A leucine at the very end of the target sequence lay amid the binding site, a hydrophobic side chain on a surface rich in aspartates and arginines. The target was a DUF7668 domain-containing protein from Burkholderia glumae, and the binder was a nanobody of 125 residues. All structures and outcomes here were computed predictions, untested by experiment.

Target sequence: MTNADIKSAVSEIVSLLAREDFDALDRRGTLAAGSKESLKNFVADYLRGARRLSMPPPSTYDELDVYETPEPQRRRVDFDLWVDGERSDLTAQIYVEEAPSGTVSALLYDIRVL

Starting nanobody: QVQLQESGGGLVQPGGSLRLSCAASGFKFNRYVMSWVRQAPGEGREWVSYILRFSGVAYYADSVKGRFTIARDNVKNTLYLLMDSLKSDDTAVYYCARVSIGGEDYSSLLGIDVWGQGTQVTVSS

Predicted complex (target, then binder):
């Protein structure tokens, strides 16, 4: 699994998050089962009304925080979300995994405040 | 080497003020929630305050709320605690603390993975 594969998978999830399109994230199978409403509510609580998630600068994908996991085919990416054009304390925890077929997929596991 | 080094403690009279500093090195400071913890003589450690990485949003123990201000400078990799209206009950060793990325309750001591050596604050008339 290449850095380009990780970048591509993460950017897809982040672009849907920036539109706050949790229905699309769920339909693509990129959310843990049953997590759509809890993630959506967590983000809404953080934004507190008028604030909105926004697209990160493209350069953020050049320096991803990528962590190894006990499973060698899987990486964890911690990606700081952007709010009204500014980097925020809200962080997406994304797993990126390569199947034996070579297919790369990603899961938005959790969103945390740090 | 990961290190937190406190300074600015001392002896002060009740009602006085002190500013504590904590220099961080050996890790990427702006990736961590940072905290102050204190330990009064003969007592366990007590969480005082924590501050989020970028927003400057801060939280305080009820015992210090309104009197203490936590701040951070992510350029200088420094954490601060500004202490006003000091009371004798504030006498303690004050520790700078780093909350692990996996920590979930930032007011809990269980999530702290790096401690400073502490600086003594004594409030005495």
């Amino acid at each position: 699994m290449t850095n380009a594969d990780i970048k591509s998978a993460v950017s897809e999830i982040v672009s849907l998050l920036a539109r706050e399109d949790f229905d699309a994230l769920d339909r693509r199978g990129t959310l843990a089962a049953g997590s759509k409403e809890s993630l959506k509510n967590f983000v809404a609580d953080y934004l507190r009304g008028a604030r909105r998630l926004s697209m990160p600068p493209p350069s953020t994908y050049d320096e991803l925080d990528v962590y190894e996991t006990p499973e060698p085919q899987r990486r964890r990416v911690d990606f700081d979300l952007w709010v009204d054009g500014e980097r925020s304390d809200l962080t997406a925890q994304i797993y990126v995994e390569e199947a034996p077929s070579g297919t790369v997929s990603a899961l938005l596991y959790d969103i945390r405040v740090l | 080497q990961v290190q937190l080094q406190e300074s600015g403690g001392g002896l002060v009279q009740p009602g006085g003020s002190l500013r504590l500093s904590c220099a961080a090195s050996g890790f990427k400071f702006n990736r961590y929630v940072m905290s102050w913890v204190r330990q009064a003589p003969g007592e366990g450690r007590e969480w005082v305050s924590y501050i989020l990485r970028f927003s400057g949003v801060a939280y305080y123990a009820d015992s210090v709320k309104g009197r203490f201000t936590i701040a951070r400078d992510n350029v200088k990799n420094t954490l601060y605690l500004l202490m006003d209206s000091l009371k004798s009950d504030d006498t303690a060793v004050y520790y700078c603390a780093r909350v692990s990325i996996g920590g979930e309750d930032y007011s809990s001591l269980l999530g702290i993975d790096v401690w400073g050596q502490g600086t003594q604050v004594t409030v005495s008339s």

Residues were numbered sequentially along each chain, without an antibody numbering scheme. The nanobody's CDR1 reached target D65 and the terminal leucine, L114. CDR2 met target D80, the loop from R87 to D89, T91, V113 and L114, while CDR3 touched target R112 and V113. Each variant was made from and compared with the baseline, the best design up to that point.

Introducing F to E at position 54 greatly decreased the binder's predicted affinity. In the baseline, this CDR2 phenylalanine rested against target R87 and S88, and its backbone hydrogen-bonded to target D89. The variant could not be placed reliably on the target. Glutamate probably gave up the ring's packing while bringing a negative charge near the target's aspartates.

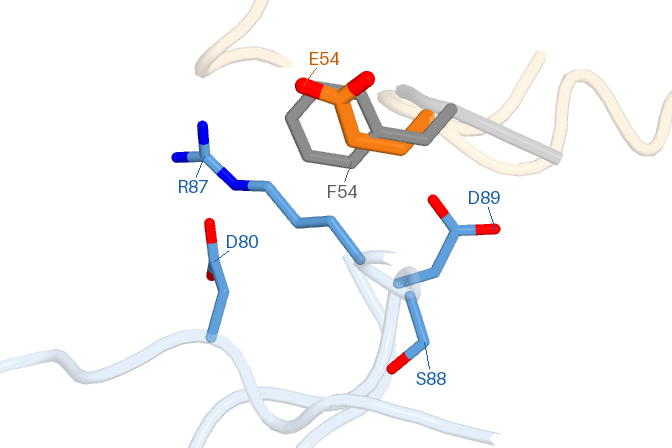
F to E at position 54, laid onto the baseline's pose, with the old side chain in gray, the new one in orange and target D80, R87, S88 and D89 in blue. In every panel, a dashed line is a polar contact in that particular model; a bond that most other predictions lack is treated as absent in the text.

The variant with F to K at position 54 was a weaker predicted binder than the baseline. Its binding geometry was uncertain. A positive charge cost less than a negative one, as might be expected near target D89, but a flexible lysine was probably a poor substitute for a flat ring against target R87 and S88.

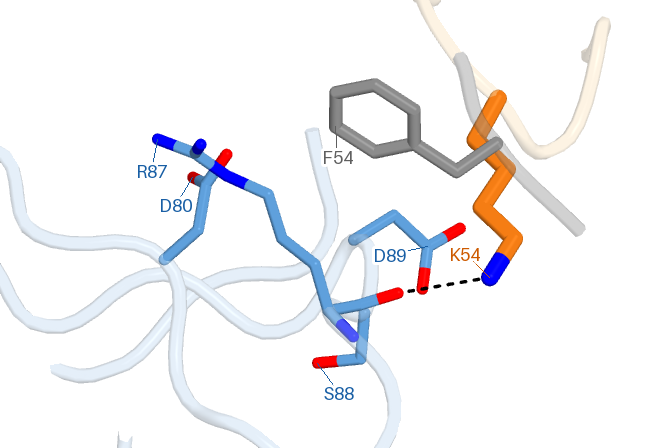
F to K at position 54, with target D80, R87, S88 and D89.

Following L to K at position 52 and Y to V at position 106, the binder was expected to bind less tightly. Its L52 had nestled against target D89, V113 and L114, and its Y106 had hydrogen-bonded to the backbone of target V113. No dependable arrangement emerged for the variant. Either a charge in a largely nonpolar contact or the shorter reach of valine could have been responsible.

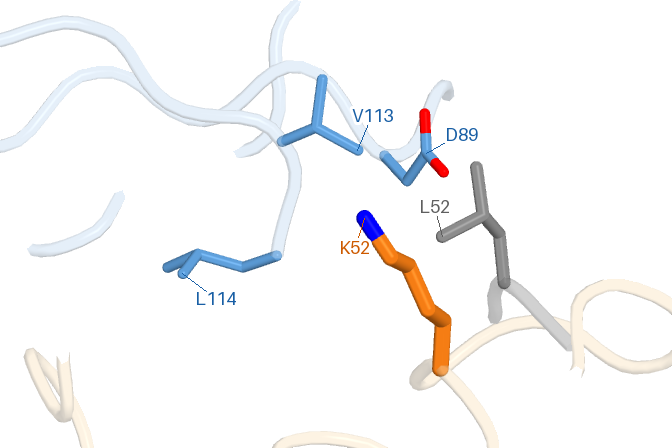
L to K at position 52, with target D89, V113 and L114.

Introducing F to R at position 54 decreased the computed affinity and left the new contacts unresolved. Arginine has a flat end that can stack, but here it would have set a positive charge beside target R87. With charged replacements of both signs faring worse, the position appeared to prefer the neutral ring of phenylalanine.

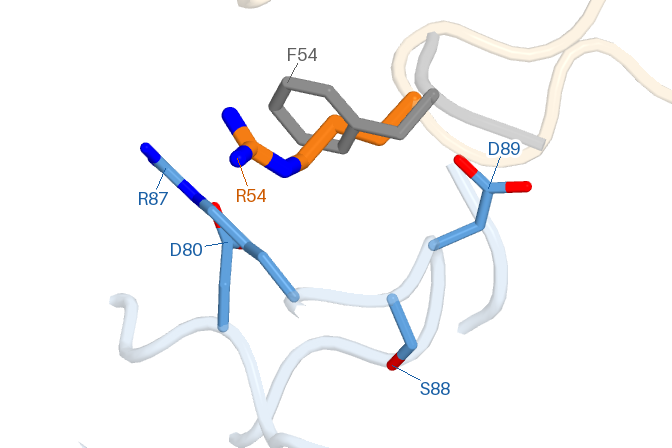
F to R at position 54, laid onto the baseline's pose, with target D80, R87, S88 and D89.

The variant combining R to S at position 31 with R to L at position 53 was a much weaker predicted binder. Binder R31 had formed a salt bridge with target D65. Binder R53 had paired with target D80, hydrogen-bonded to target D89, T91 and L114, and lain against L114. The variant found no convincing fit, plausibly because neither new side chain could form a salt bridge, though the cost of each replacement could not be separated.

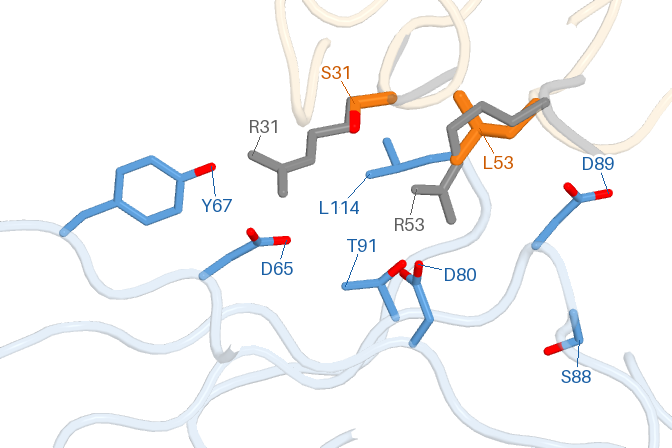
R to S at position 31 and R to L at position 53, laid onto the baseline's pose, with target D65, Y67, D80, S88, D89, T91 and L114.

Following Y to E at position 106, the nanobody was predicted to hold the target less tightly. The CDR3 tyrosine had hydrogen-bonded to the backbone of target V113, whereas the glutamate's contacts could not be established. A shorter, charged side chain that normally cannot donate a hydrogen bond was probably ill suited to the target's hydrophobic end.

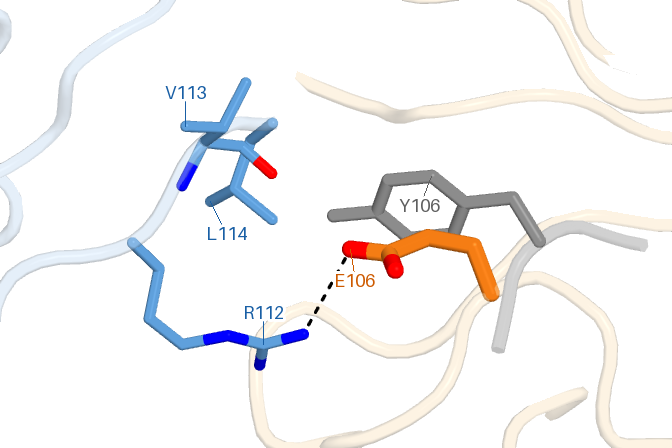
Y to E at position 106, with target R112, V113 and L114.

Introducing R to E at position 31 lowered the modelled affinity. Arginine had paired with target D65, and the replacement would have left one acid facing another. Repulsion was a likely explanation, although the modelled complex was too uncertain to show it.

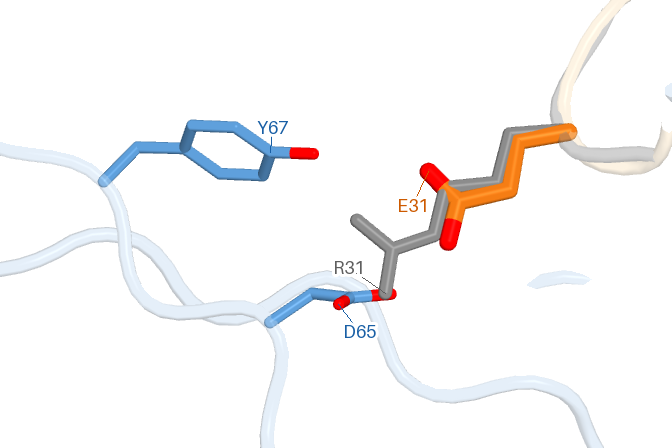
R to E at position 31, laid onto the baseline's pose, with target D65 and Y67.

The variant with G to A at position 103 was a stronger predicted binder and became the baseline. Alanine kept the backbone hydrogen bond that glycine had made to target R112. Elsewhere, binder R31 now packed against target D65, and binder Y106 gained a hydrogen bond to target R112. Alanine allows fewer backbone conformations than glycine, so it may have steadied CDR3 in a shape that suited the site.

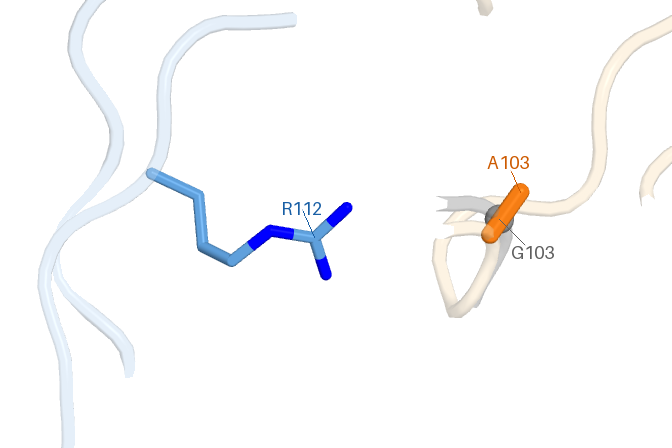
G to A at position 103, with target R112.

Following S to R at position 55, the binder was expected to bind less tightly than this new baseline. Serine had hydrogen-bonded to target D89 through both backbone and side chain. Arginine formed a salt bridge with D89 instead, but came close to the like charge of target R51. The interface also shifted: binder F54 gained a backbone hydrogen bond with target L114, and binder I101 reached target Y67 and R76. Meanwhile, binder V33 lost its packing against target L114, and binder L52 and R53 lost contacts with target D89. The new salt bridge apparently did not repay the disturbance.

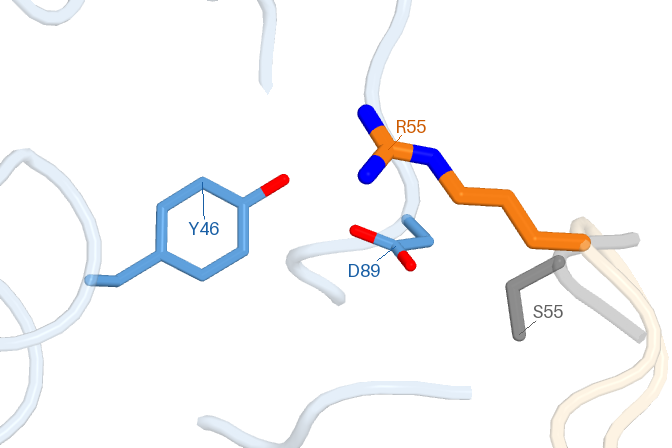
S to R at position 55, with the baseline laid onto the variant's pose, beside target Y46 and D89.

Introducing S to G at position 55 sharply decreased the predicted affinity. The replacement removed the hydroxyl that had bonded to target D89, and the variant had no well-defined position on the target. Glycine may also have loosened the stretch of CDR2 whose backbone held that aspartate.

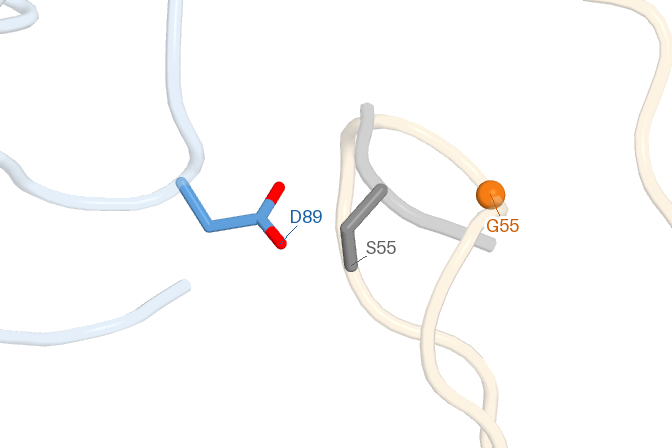
S to G at position 55, laid onto the baseline's pose, with target D89.

The variant combining F to H at position 54 with G to Q at position 102 was a far weaker predicted binder. In the baseline, F54 lay against target R87 and D89 with its backbone bonded to D89, while G102 only grazed target R112. The new contacts were unresolved. A smaller, more polar ring may have packed less well, or glutamine may have crowded CDR3, but neither replacement was tried alone.

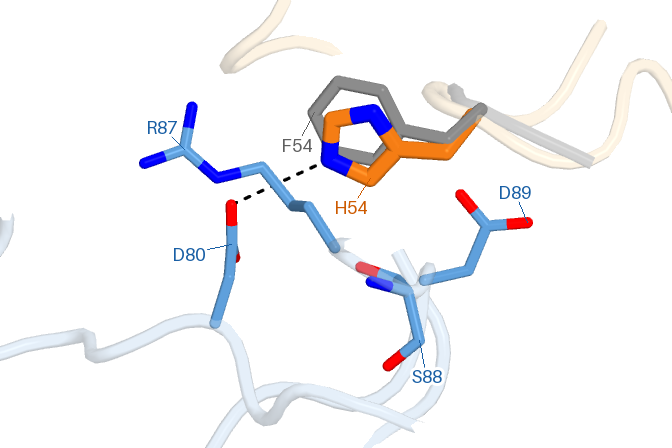
F to H at position 54, with target D80, R87, S88 and D89.

Following G to S at position 102, the binder was predicted to bind about as tightly as the baseline, which stayed in place. Serine, like glycine, made only glancing contact with target R112. The position seemed to have room for a small side chain, although this one added no useful interaction.

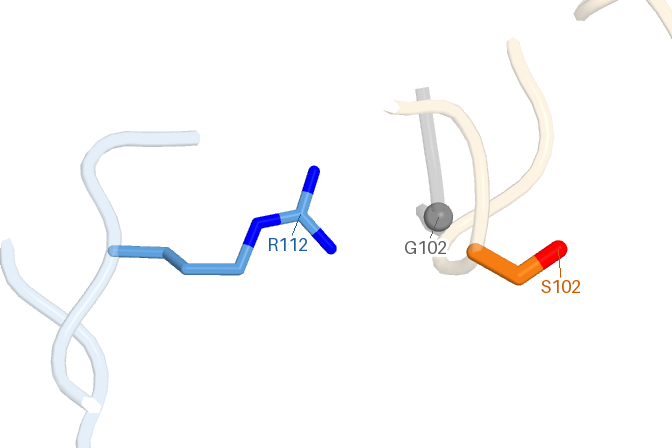
G to S at position 102, with target R112.

Introducing N to R at position 30 greatly reduced the computed affinity. This CDR1 asparagine had merely brushed target R87, so its contacts did not explain so large a loss, and the variant gave no trustworthy complex. One possibility was that the longer arginine brought bulk and positive charge too close to R87.

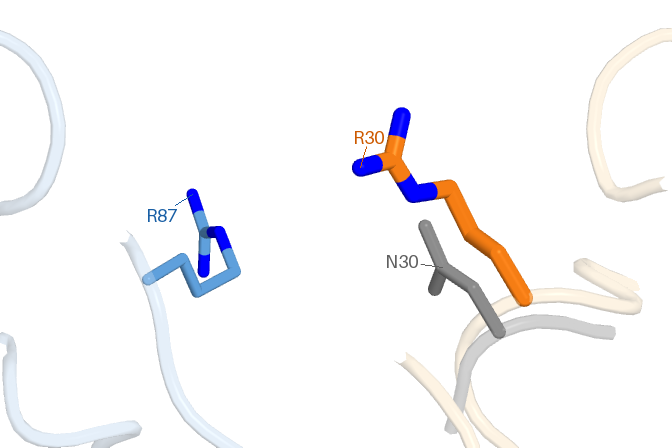
N to R at position 30, with target R87.

The variant with L to M at position 52 was predicted to be about as effective a binder as the baseline, and it was not carried forward. Leucine had touched target D89 and L114, whereas methionine touched target V113 and L114. Binder R31 lost its packing against target D65, binder R53 its backbone-to-backbone bond with target L114, and binder Y106 its bond to target R112. Keeping a hydrophobic side chain against L114 seemed to matter more than these details.

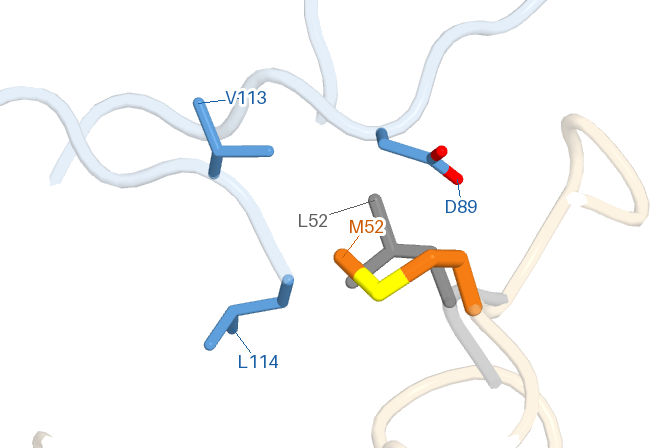
L to M at position 52, with target D89, V113 and L114.

Following G to D at position 102, the binder was expected to bind more tightly, and this variant became the baseline. Where glycine had scarcely reached target R112, aspartate formed salt bridges with target R76 and R112. Since neutral serine had made little difference here, the gain most likely came from placing a negative charge by these arginines.

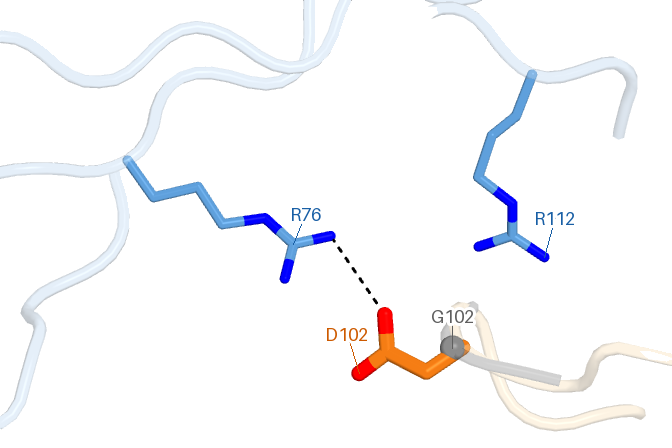
G to D at position 102, with target R76 and R112.

Introducing L to D at position 52 caused a large drop in predicted affinity. Leucine had sat against target D89 and L114, and the variant could not be positioned with any certainty. Aspartate probably repelled D89 and offered little nonpolar surface to L114. The residue that had suited basic surroundings at position 102 thus appeared mismatched with acidic and hydrophobic neighbors.

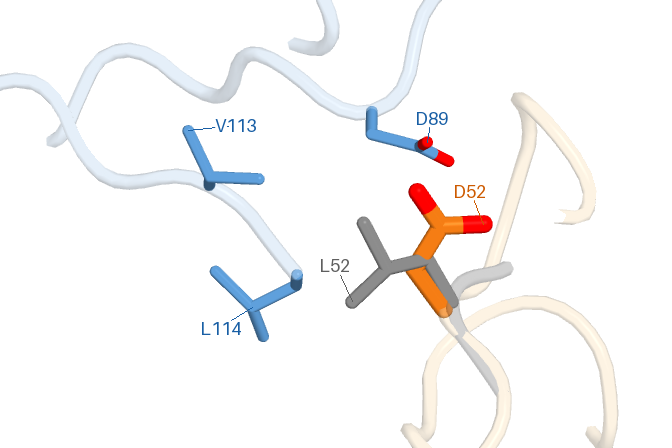
L to D at position 52, laid onto the baseline's pose, with target D89, V113 and L114.

The variant combining I to R at position 101 with Y to F at position 106 was a much stronger predicted binder, and both replacements were kept. Binder R101 retained the isoleucine's backbone hydrogen bond to target R112 and its packing against target L114. It also lay against target D78 and formed a salt bridge with it, despite approaching the like charge of target R76. Binder F106 exchanged the tyrosine's bond to the backbone of target V113 for packing against L114, and binder R53 lost its hydrogen bond to target T91. The new charge pair and the fuller cover of L114 may both have helped, but neither replacement could be credited alone.

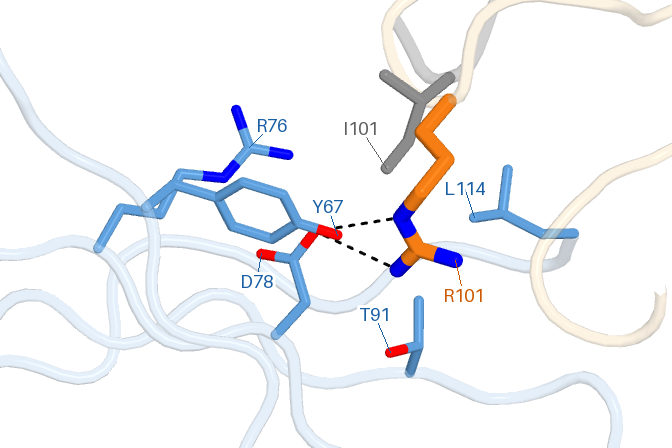
I to R at position 101, with target Y67, R76, D78, T91 and L114.

This was the best design overall, predicted to bind far more strongly than the start. It carried I to R at position 101, G to D at position 102, G to A at position 103 and Y to F at position 106, all in CDR3. In its confidently modelled interface, binder D102 kept its salt bridge only with target R76, and binder K28 joined R31 in pairing with target D65.

Final nanobody: QVQLQESGGGLVQPGGSLRLSCAASGFKFNRYVMSWVRQAPGEGREWVSYILRFSGVAYYADSVKGRFTIARDNVKNTLYLLMDSLKSDDTAVYYCARVSRDAEDFSSLLGIDVWGQGTQVTVSS

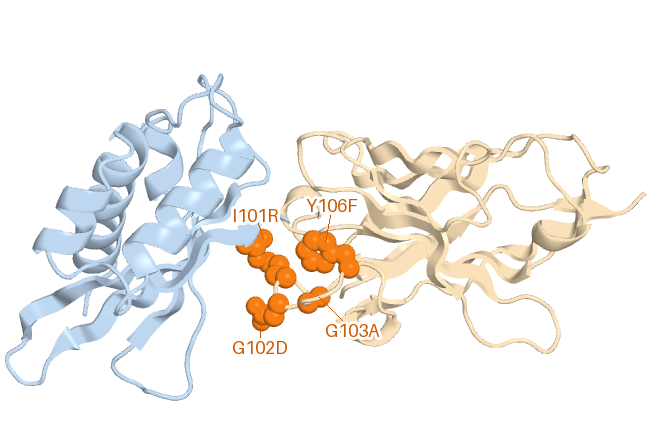
The whole final complex, with the target in pale blue, the binder in pale orange and the side chains that differ from the start as orange spheres.

Taken together, the predictions favored a binder that surrounded target L114 with nonpolar surface, supplied by V33, leucine or methionine at position 52, and F106. They favored holding target D89 with the CDR2 backbone and the small hydroxyl side chain of S55, while the ring of F54 lay against target R87 and S88. Around this core, they favored locally matched charges: binder arginines at positions 31, 53 and 101 facing target D65, D80 and D78, respectively, and an aspartate at position 102 facing target R76. Alanine was preferred to glycine at position 103, where the backbone bonded to target R112. The support for R53, R101 and F106 came from their contacts and from paired replacements.

The choices to avoid in the binder, by these predictions, were a charge of either sign at position 54, an acid at position 31, 52 or 106, arginine at position 30, and glycine or arginine in place of S55.